Interviewer: The target is the sHSP domain of Arabidopsis thaliana AT-rich interactive domain-containing protein 3.

Its sequence is: VTVVDVGPPADWVKINVQRTQDCFEVYALVPGLVREEVRVQSDPAGRLVISGEPENPMNPWGATPFKKVVSLPTRIDPHHTSAVVTLNGQLFVRVPLEQLE

The starting antibody Fv is: VH: QVQLVQSGAEVKKPGASVKVSCKAFGYTSTSYKIHWVRQAPGQGLEWVGWIYPKNGLTNYAQKFQGRVTMTRDTSISTAYMELSRLRSDDTAVYYCARDRSGVNRLDIWGQGTMVTVSS VL: DIQMTQSPSSVSASVGDRVTIACRASESISTKLNWYQQRPGKAPQLLIYAASKLQSGVPSRFSGSGSGTDFTLTINSLQPEDFATYYCQQLDLASGTFGGGTKLEIK

Co-folded model of the target and the binder:
């Protein structure tokens, strides 16, 4: 698993990836952001893009627009990938593995 | 055999709280989210939210935000749903259900717990 | 919030009939759509997940189709044990909205 920034570094966005039986679970710190300020996109090859556009540029966390690319080691299912932002500013993304018929 | 066993029926007065338990058998309970779903008499199903026993994360339907609290005790493989400031329209059967790993789906359901709120 | 509209609210049919139940989402949900059967006095049981995938142990006369906003559940050759209420559900981490249900009555 690799994580790279696209554009300015965003070291304050810490990302942890865990593998379960049938999914990757991706946890990201996004302090001060709500779900509507965060975008999660993916493709079947295992590329997961997490980006954020904070509405308040004067937020006390110093949060700025960011884009992280997470390269997962297997094929995944973008159609069933989902995400929430918890009350403590943690993004939780569930990334199911590719479904075979 | 995989199953979810819920606590027994409750009768409560308006303004009280109720806490329903859901004990998991036959699988590693920390690895699967538990959803709560309720059904008022003669009505359809209504999603309340989920808890992930692995780490305690929760997500609640907006309607219940502020009144519902979901917790778990991993040592006894049990999830809980507590609903506060009860009113008569909270009268319902409350189900817990396991969210299957991989694609989200509620594949195993508890037997349901009737909660009656009456003055 | 995502809204799920289910139709019809009830249907009467004979054993052997083909019955189709519709479910519409207020916005695209891709294939994040499940179908459940609930017999009177019992907990719901999963029939279909991912819009079209049959849950283990469910008879092949049940099938699901659709993606985006429009979904259907089809029961081919209706059996007496299919007398129940059927629910669709959008489910992901953010929400798990159910449709209003369709009560299937066998003539």
């Amino acid at each position: 698993v690799t994580v790279v920034d696209v554009g300015p570094p965003a070291d304050w966005v810490k990302i942890n990836v865990q593998r379960t039986q049938d999914c990757f679970e991706v946890y990201a710190l996004v302090p001060g952001l709500v779900r509507e300020e965060v975008r999660v996109q993916s493709d079947p090859a295992g590329r997961l893009v997490i980006s954020g556009e904070p509405e308040n540029p004067m937020n006390p966390w110093g949060a700025t627009p960011f884009k992280k690319v997470v390269s997962l080691p297997t094929r995944i299912d973008p159609h069933h990938t989902s995400a929430v932002v918890t009350l403590n500013g943690q993004l939780f993304v569930r990334v199911p593995l590719e479904q075979l018929e | 055999q995989v199953q979810l066993v819920q606590s027994g029926a409750e009768v409560k007065k308006p303004g009280a709280s109720v806490k329903v338990s859901c004990k998991a058998f036959g699988y590693t309970s920390t690895s699967y989210k538990i959803h709560w779903v309720r059904q008022a008499p003669g009505q359809g199903l209504e999603w309340v939210g989920w808890i992930y026993p692995k780490n305690g994360l929760t997500n609640y339907a907006q309607k219940f935000q502020g009144r519902v609290t979901m917790t778990r005790d991993t040592s006894i493989s049990t999830a809980y749903m507590e609903l506060s400031r009860l009113r008569s329209d909270d009268t319902a059967v409350y189900y817990c259900a396991r969210d299957r790993s991989g694609v989200n789906r509620l594949d195993i359901w508890g037997q349901g717990t009737m909660v009656t709120v009456s003055s | 919030d995502i809204q799920m509209t289910q139709s019809p609210s009830s249907v009467s049919a004979s054993v052997g009939d083909r019955v189709t139940i519709a479910c519409r989402a207020s916005e695209s949900i891709s294939t994040k759509l499940n179908w459940y059967q609930q017999r009177p006095g019992k907990a719901p049981q999963l029939l279909i997940y991912a819009a079209s995938k049959l849950q283990s142990g469910v008879p092949s006369r049940f099938s699901g189709s659709g993606s985006g906003t429009d979904f259907t559940l089809t029961i081919n050759s209706l059996q007496p044990e299919d007398f129940a209420t059927y629910y669709c559900q959008q489910l992901d981490l953010a929400s798990g909205t159910f449709g209003g249900g369709t009560k299937l009555e066998i003539k």

Where is the site?

Designer: It spans strands carrying target E25, Y27, S82, V84, F92 and R94, plus loops around target D22 and H80. Numbering is sequential along each chain, heavy and light included. Every structure and outcome here comes from prediction rather than measurement.

Interviewer: With that Fv as the template, what do light S30→Y and K32→S do?

Designer: The design ranks far worse. In the template, light S30 hydrogen-bonds to target H79, while light K32 lies against target H80 and bonds to the T81 backbone. Afterwards the antibody cannot be placed reliably, so the new contacts are unknown, and neither change can be blamed alone.

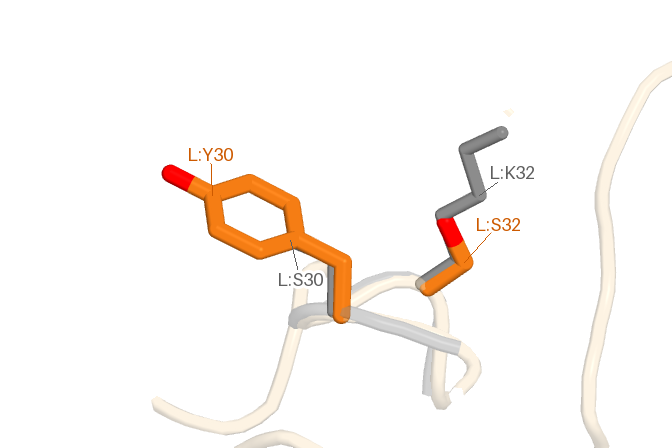
Light S30→Y and K32→S are overlaid, old side chains gray and new orange, without target residues, which are blue in other close-ups. Dashes in these pictures mark polar contacts in a single prediction; a bond that most other predictions lack is treated as absent in the text.

Interviewer: What about heavy K54→T with N55→W?

Designer: The modelled interface deteriorates sharply. Heavy K54 ordinarily forms a salt bridge with target E25 and a hydrogen bond with Q18, and heavy N55 bonds to target Y27. Removing the charge and adding bulk may spoil this polar patch, but the new pose is uncertain.

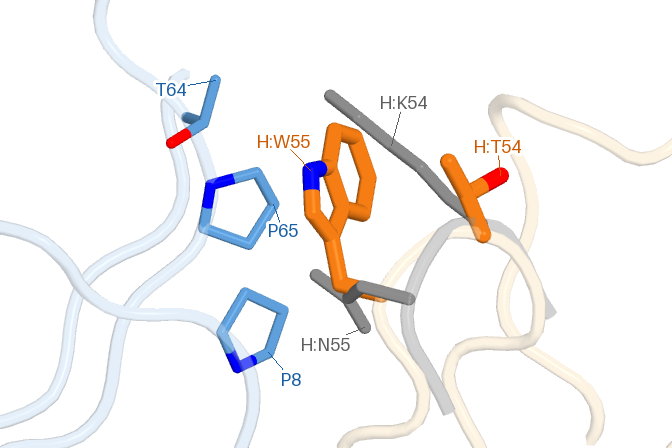
Heavy K54→T and N55→W are overlaid beside target P8, T64 and P65.

Interviewer: And heavy N104→F with light K32→Y?

Designer: That is a much poorer predicted binder. Aromatic rings replace side chains that hydrogen-bond to target R94 and the T81 backbone, respectively. They may be too bulky, though there is no dependable pose to confirm it.

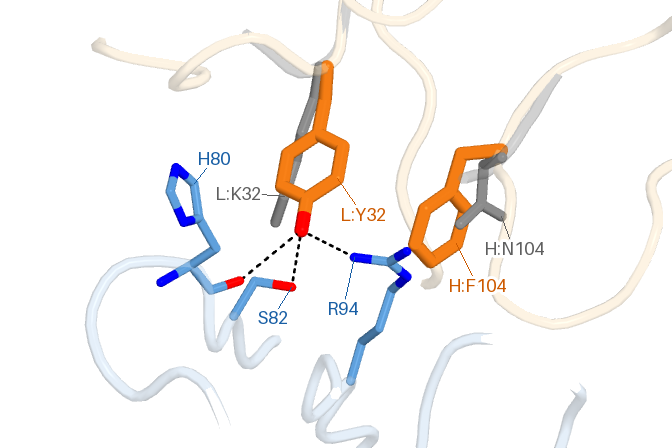
Heavy N104→F and light K32→Y are overlaid beside target H80, S82 and R94.

Interviewer: How does light K32→N fare alone?

Designer: It ranks far worse. Asparagine only grazes target H80 and misses the T81 backbone. Heavy V103 also loses target H80 and Q99, and gains elsewhere, such as heavy W50 against target V84, do not compensate. Lysine's reach, and perhaps its charge, seems to suit this loop.

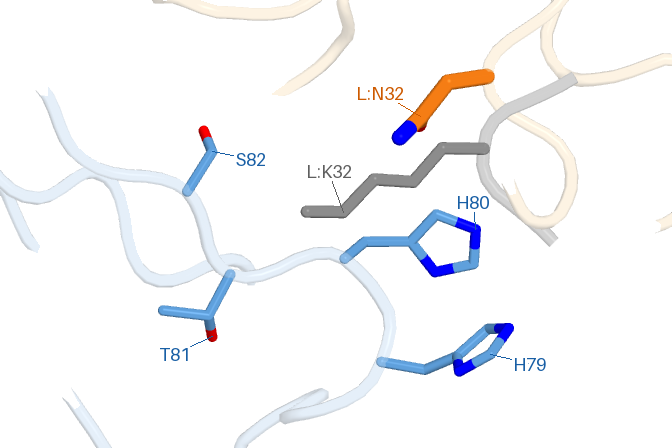
Light K32→N appears with target H79, H80, T81 and S82.

Interviewer: What follows from heavy G102→M and light T31→S?

Designer: The modelled interface deteriorates greatly. Methionine keeps glycine's backbone bond to target R94 and adds packing against D22, while serine bonds to target H79 instead of H80. Light D92 loses its packing on target S82, and heavy V103 loses target Q99. The loops may be shifting, through either change or both.

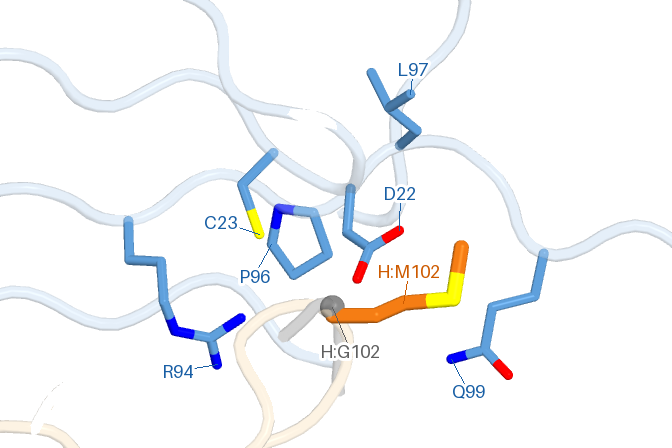
Heavy G102→M appears with target D22, R94, P96 and Q99.

Interviewer: Suppose the changes are heavy S101→L and light K53→L?

Designer: The result is a far poorer predicted binder. In the template, heavy S101 rests against target D22 and light K53 pairs with target E101. Leucines may suit those acidic neighbours badly, but the pose is too doubtful to tell.

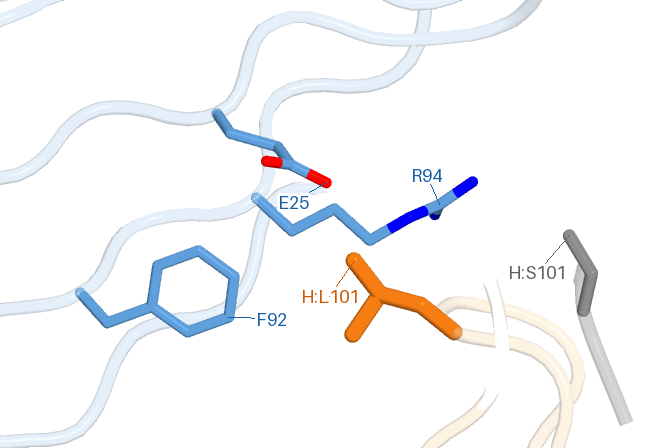
Heavy S101→L is overlaid beside target E25, F92 and R94.

Interviewer: What about heavy S31→N and N104→Q?

Designer: The design ranks slightly better and becomes the template. Heavy position 31 has no consistent contact before or after. At heavy 104, the longer glutamine lies along target R94 instead of bonding to it, and hydrogen-bonds to target S82, which light D92 stops touching. That reach might help, but neither change is isolated.

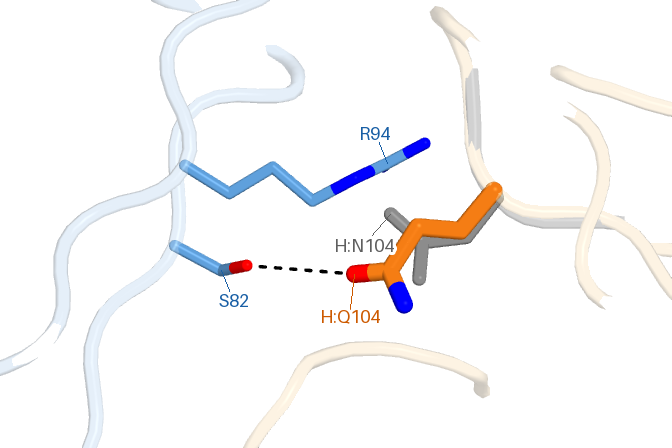
Heavy N104→Q appears with target S82 and R94.

Interviewer: And heavy R100→P with S101→G?

Designer: The modelled interface improves, and both carry forward. Heavy R100's backbone bond to target R94 and heavy S101's packing on target D22 give way to glancing contacts. Light K53 also loses its salt bridge with target E101. The contacts don't explain the gain; rigid proline beside flexible glycine might favor a useful loop shape.

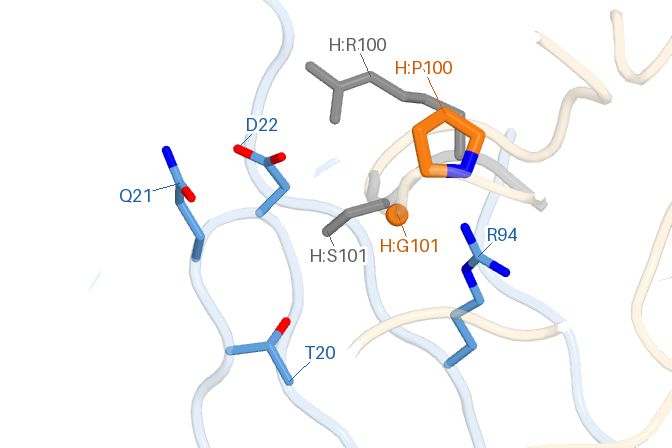
Heavy R100→P and S101→G appear with target T20, Q21, D22 and R94.

Interviewer: What does light S30→N do?

Designer: It ranks about the same, so the template keeps serine. A hydrogen bond to target H79 becomes packing against it, suggesting that either small polar residue serves.

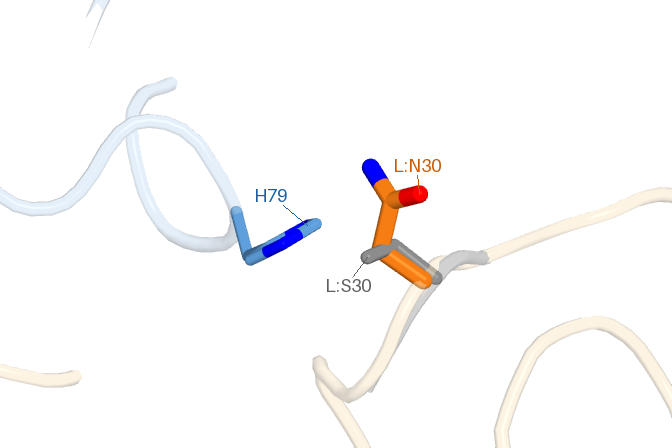
Light S30→N appears with target H79.

Interviewer: How about heavy K54→S and light K53→N?

Designer: That design ranks far worse. In the template, heavy K54 reaches target Q18 and E25, and light K53 now leans on target Q99. No trustworthy pose emerges with the shorter residues. Both designs lacking heavy K54 suffer, suggesting its salt bridge matters, though each includes another change.

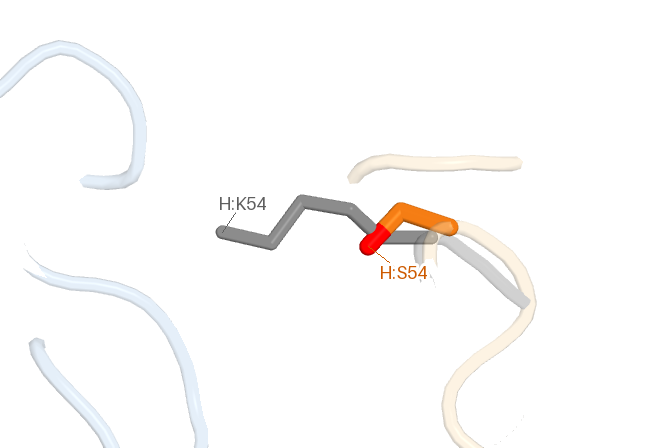
Heavy K54→S is overlaid with no target residues drawn.

Interviewer: And heavy K33→L?

Designer: It is a better predicted binder and the new template. The lysine packs against target F92 but puts a positive charge near target R94, also positive. Neutral leucine merely brushes that arginine, so relief from repulsion is the likely benefit.

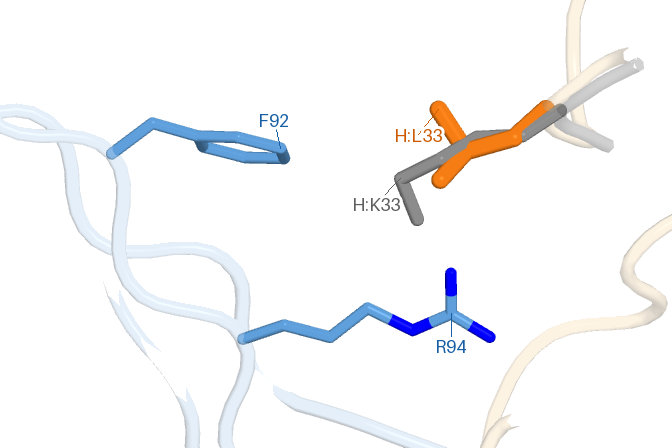
Heavy K33→L appears with target F92 and R94.

Interviewer: What happens with heavy G101→S and Q104→P?

Designer: The ranking holds roughly level, and the template stays. Where glycine scarcely touches, serine hydrogen-bonds to target T20 and the D22 backbone. Proline keeps glutamine's packing on target R94 but cannot supply its bond to S82. Some packing appears elsewhere, and gains and losses may cancel.

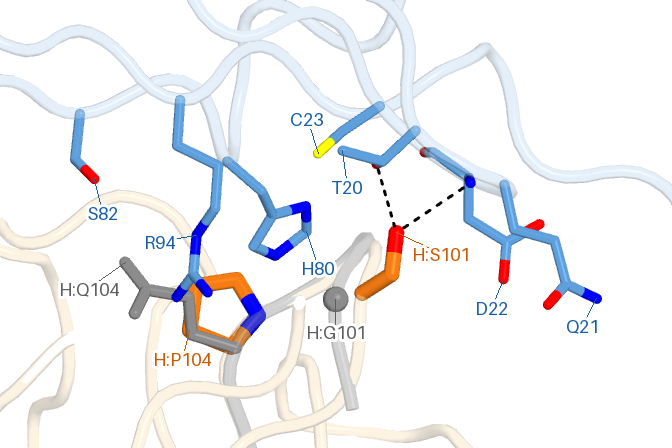
Heavy G101→S and Q104→P appear with target T20, D22, S82 and R94.

Interviewer: What about light L93→Y?

Designer: The modelled interface deteriorates severely. Tyrosine retains leucine's backbone bond to target S82 and its packing across S82, A83, V84, F92 and R94. It even adds contact with target V93 and a hydrogen bond to R94. These contacts don't account for the drop, though the larger ring may strain the fit.

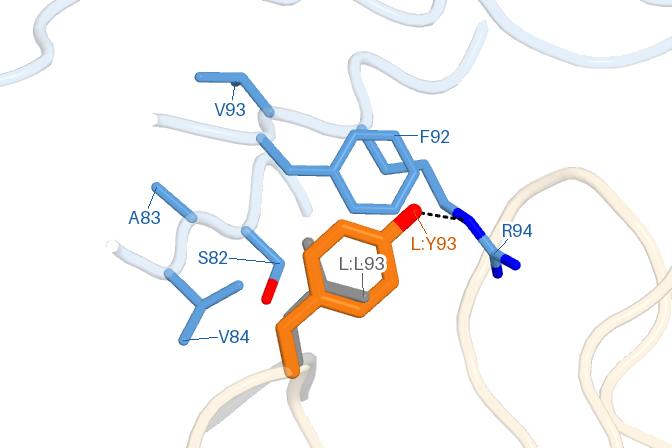
Light L93→Y appears with target S82, A83, V84, F92, V93 and R94.

Interviewer: And heavy V103→K?

Designer: It is a comparable predicted binder, so valine stays. Lysine preserves the packing against target H80 and Q99 and adds a salt bridge with D77. However, backbone bonds from light T31 to target H80 and light L93 to target S82 disappear, possibly offsetting that.

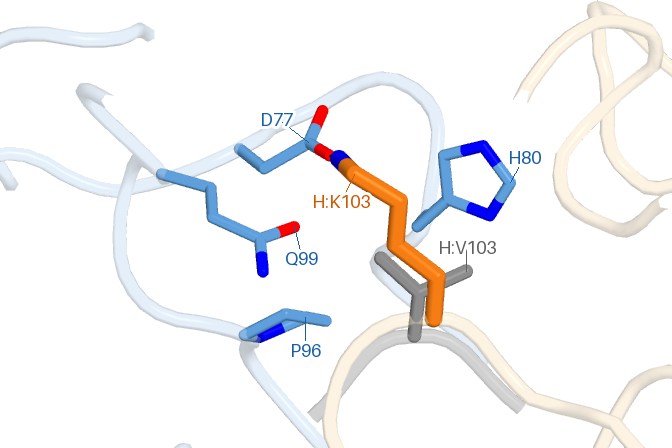
Heavy V103→K appears with target D77, H80, P96 and Q99.

Interviewer: Which design is best overall?

Designer: The one carrying heavy S31→N, K33→L, R100→P, S101→G and N104→Q, with the light chain unchanged. It ranks far better than the start, and its interface is confidently predicted.

Its sequence is: VH: QVQLVQSGAEVKKPGASVKVSCKAFGYTSTNYLIHWVRQAPGQGLEWVGWIYPKNGLTNYAQKFQGRVTMTRDTSISTAYMELSRLRSDDTAVYYCARDPGGVQRLDIWGQGTMVTVSS VL: DIQMTQSPSSVSASVGDRVTIACRASESISTKLNWYQQRPGKAPQLLIYAASKLQSGVPSRFSGSGSGTDFTLTINSLQPEDFATYYCQQLDLASGTFGGGTKLEIK

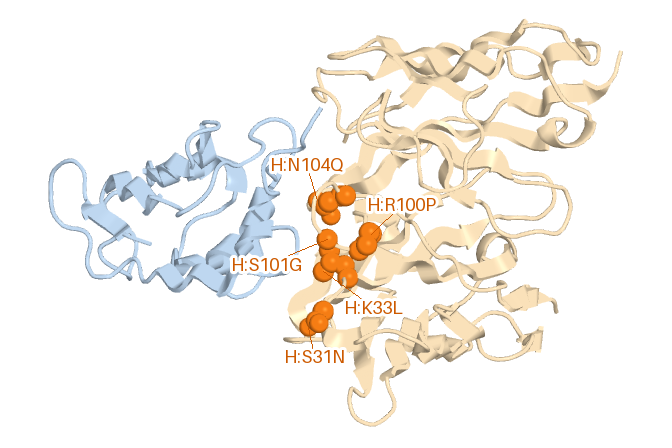
The whole complex shows the target in pale blue, the binder in pale orange and the changed side chains as orange spheres.

Interviewer: So what does this target want from a binder?

Designer: The predictions favor aromatic and aliphatic cover over target F92, from heavy W50, Y52 and L57 and light L93. Beside it, they favor polar partners: positive heavy K54 for target E25 and Q18, and heavy N55 for target Y27.

Target R94 is met by a salt bridge from heavy D99, a backbone bond from heavy G102 and packing from heavy Q104. Nearby, the models prefer neutral leucine at heavy 33 and the proline-glycine pair at heavy 100 and 101. At the target's H80 loop, they favor a long lysine at light 32, while accepting serine or asparagine at light 30 and valine or lysine at heavy 103.

They argue against a positive charge at heavy 33, shortening light K32 or probably heavy K54, and enlarging light L93 to tyrosine. Extra contacts alone do not make a better predicted binder.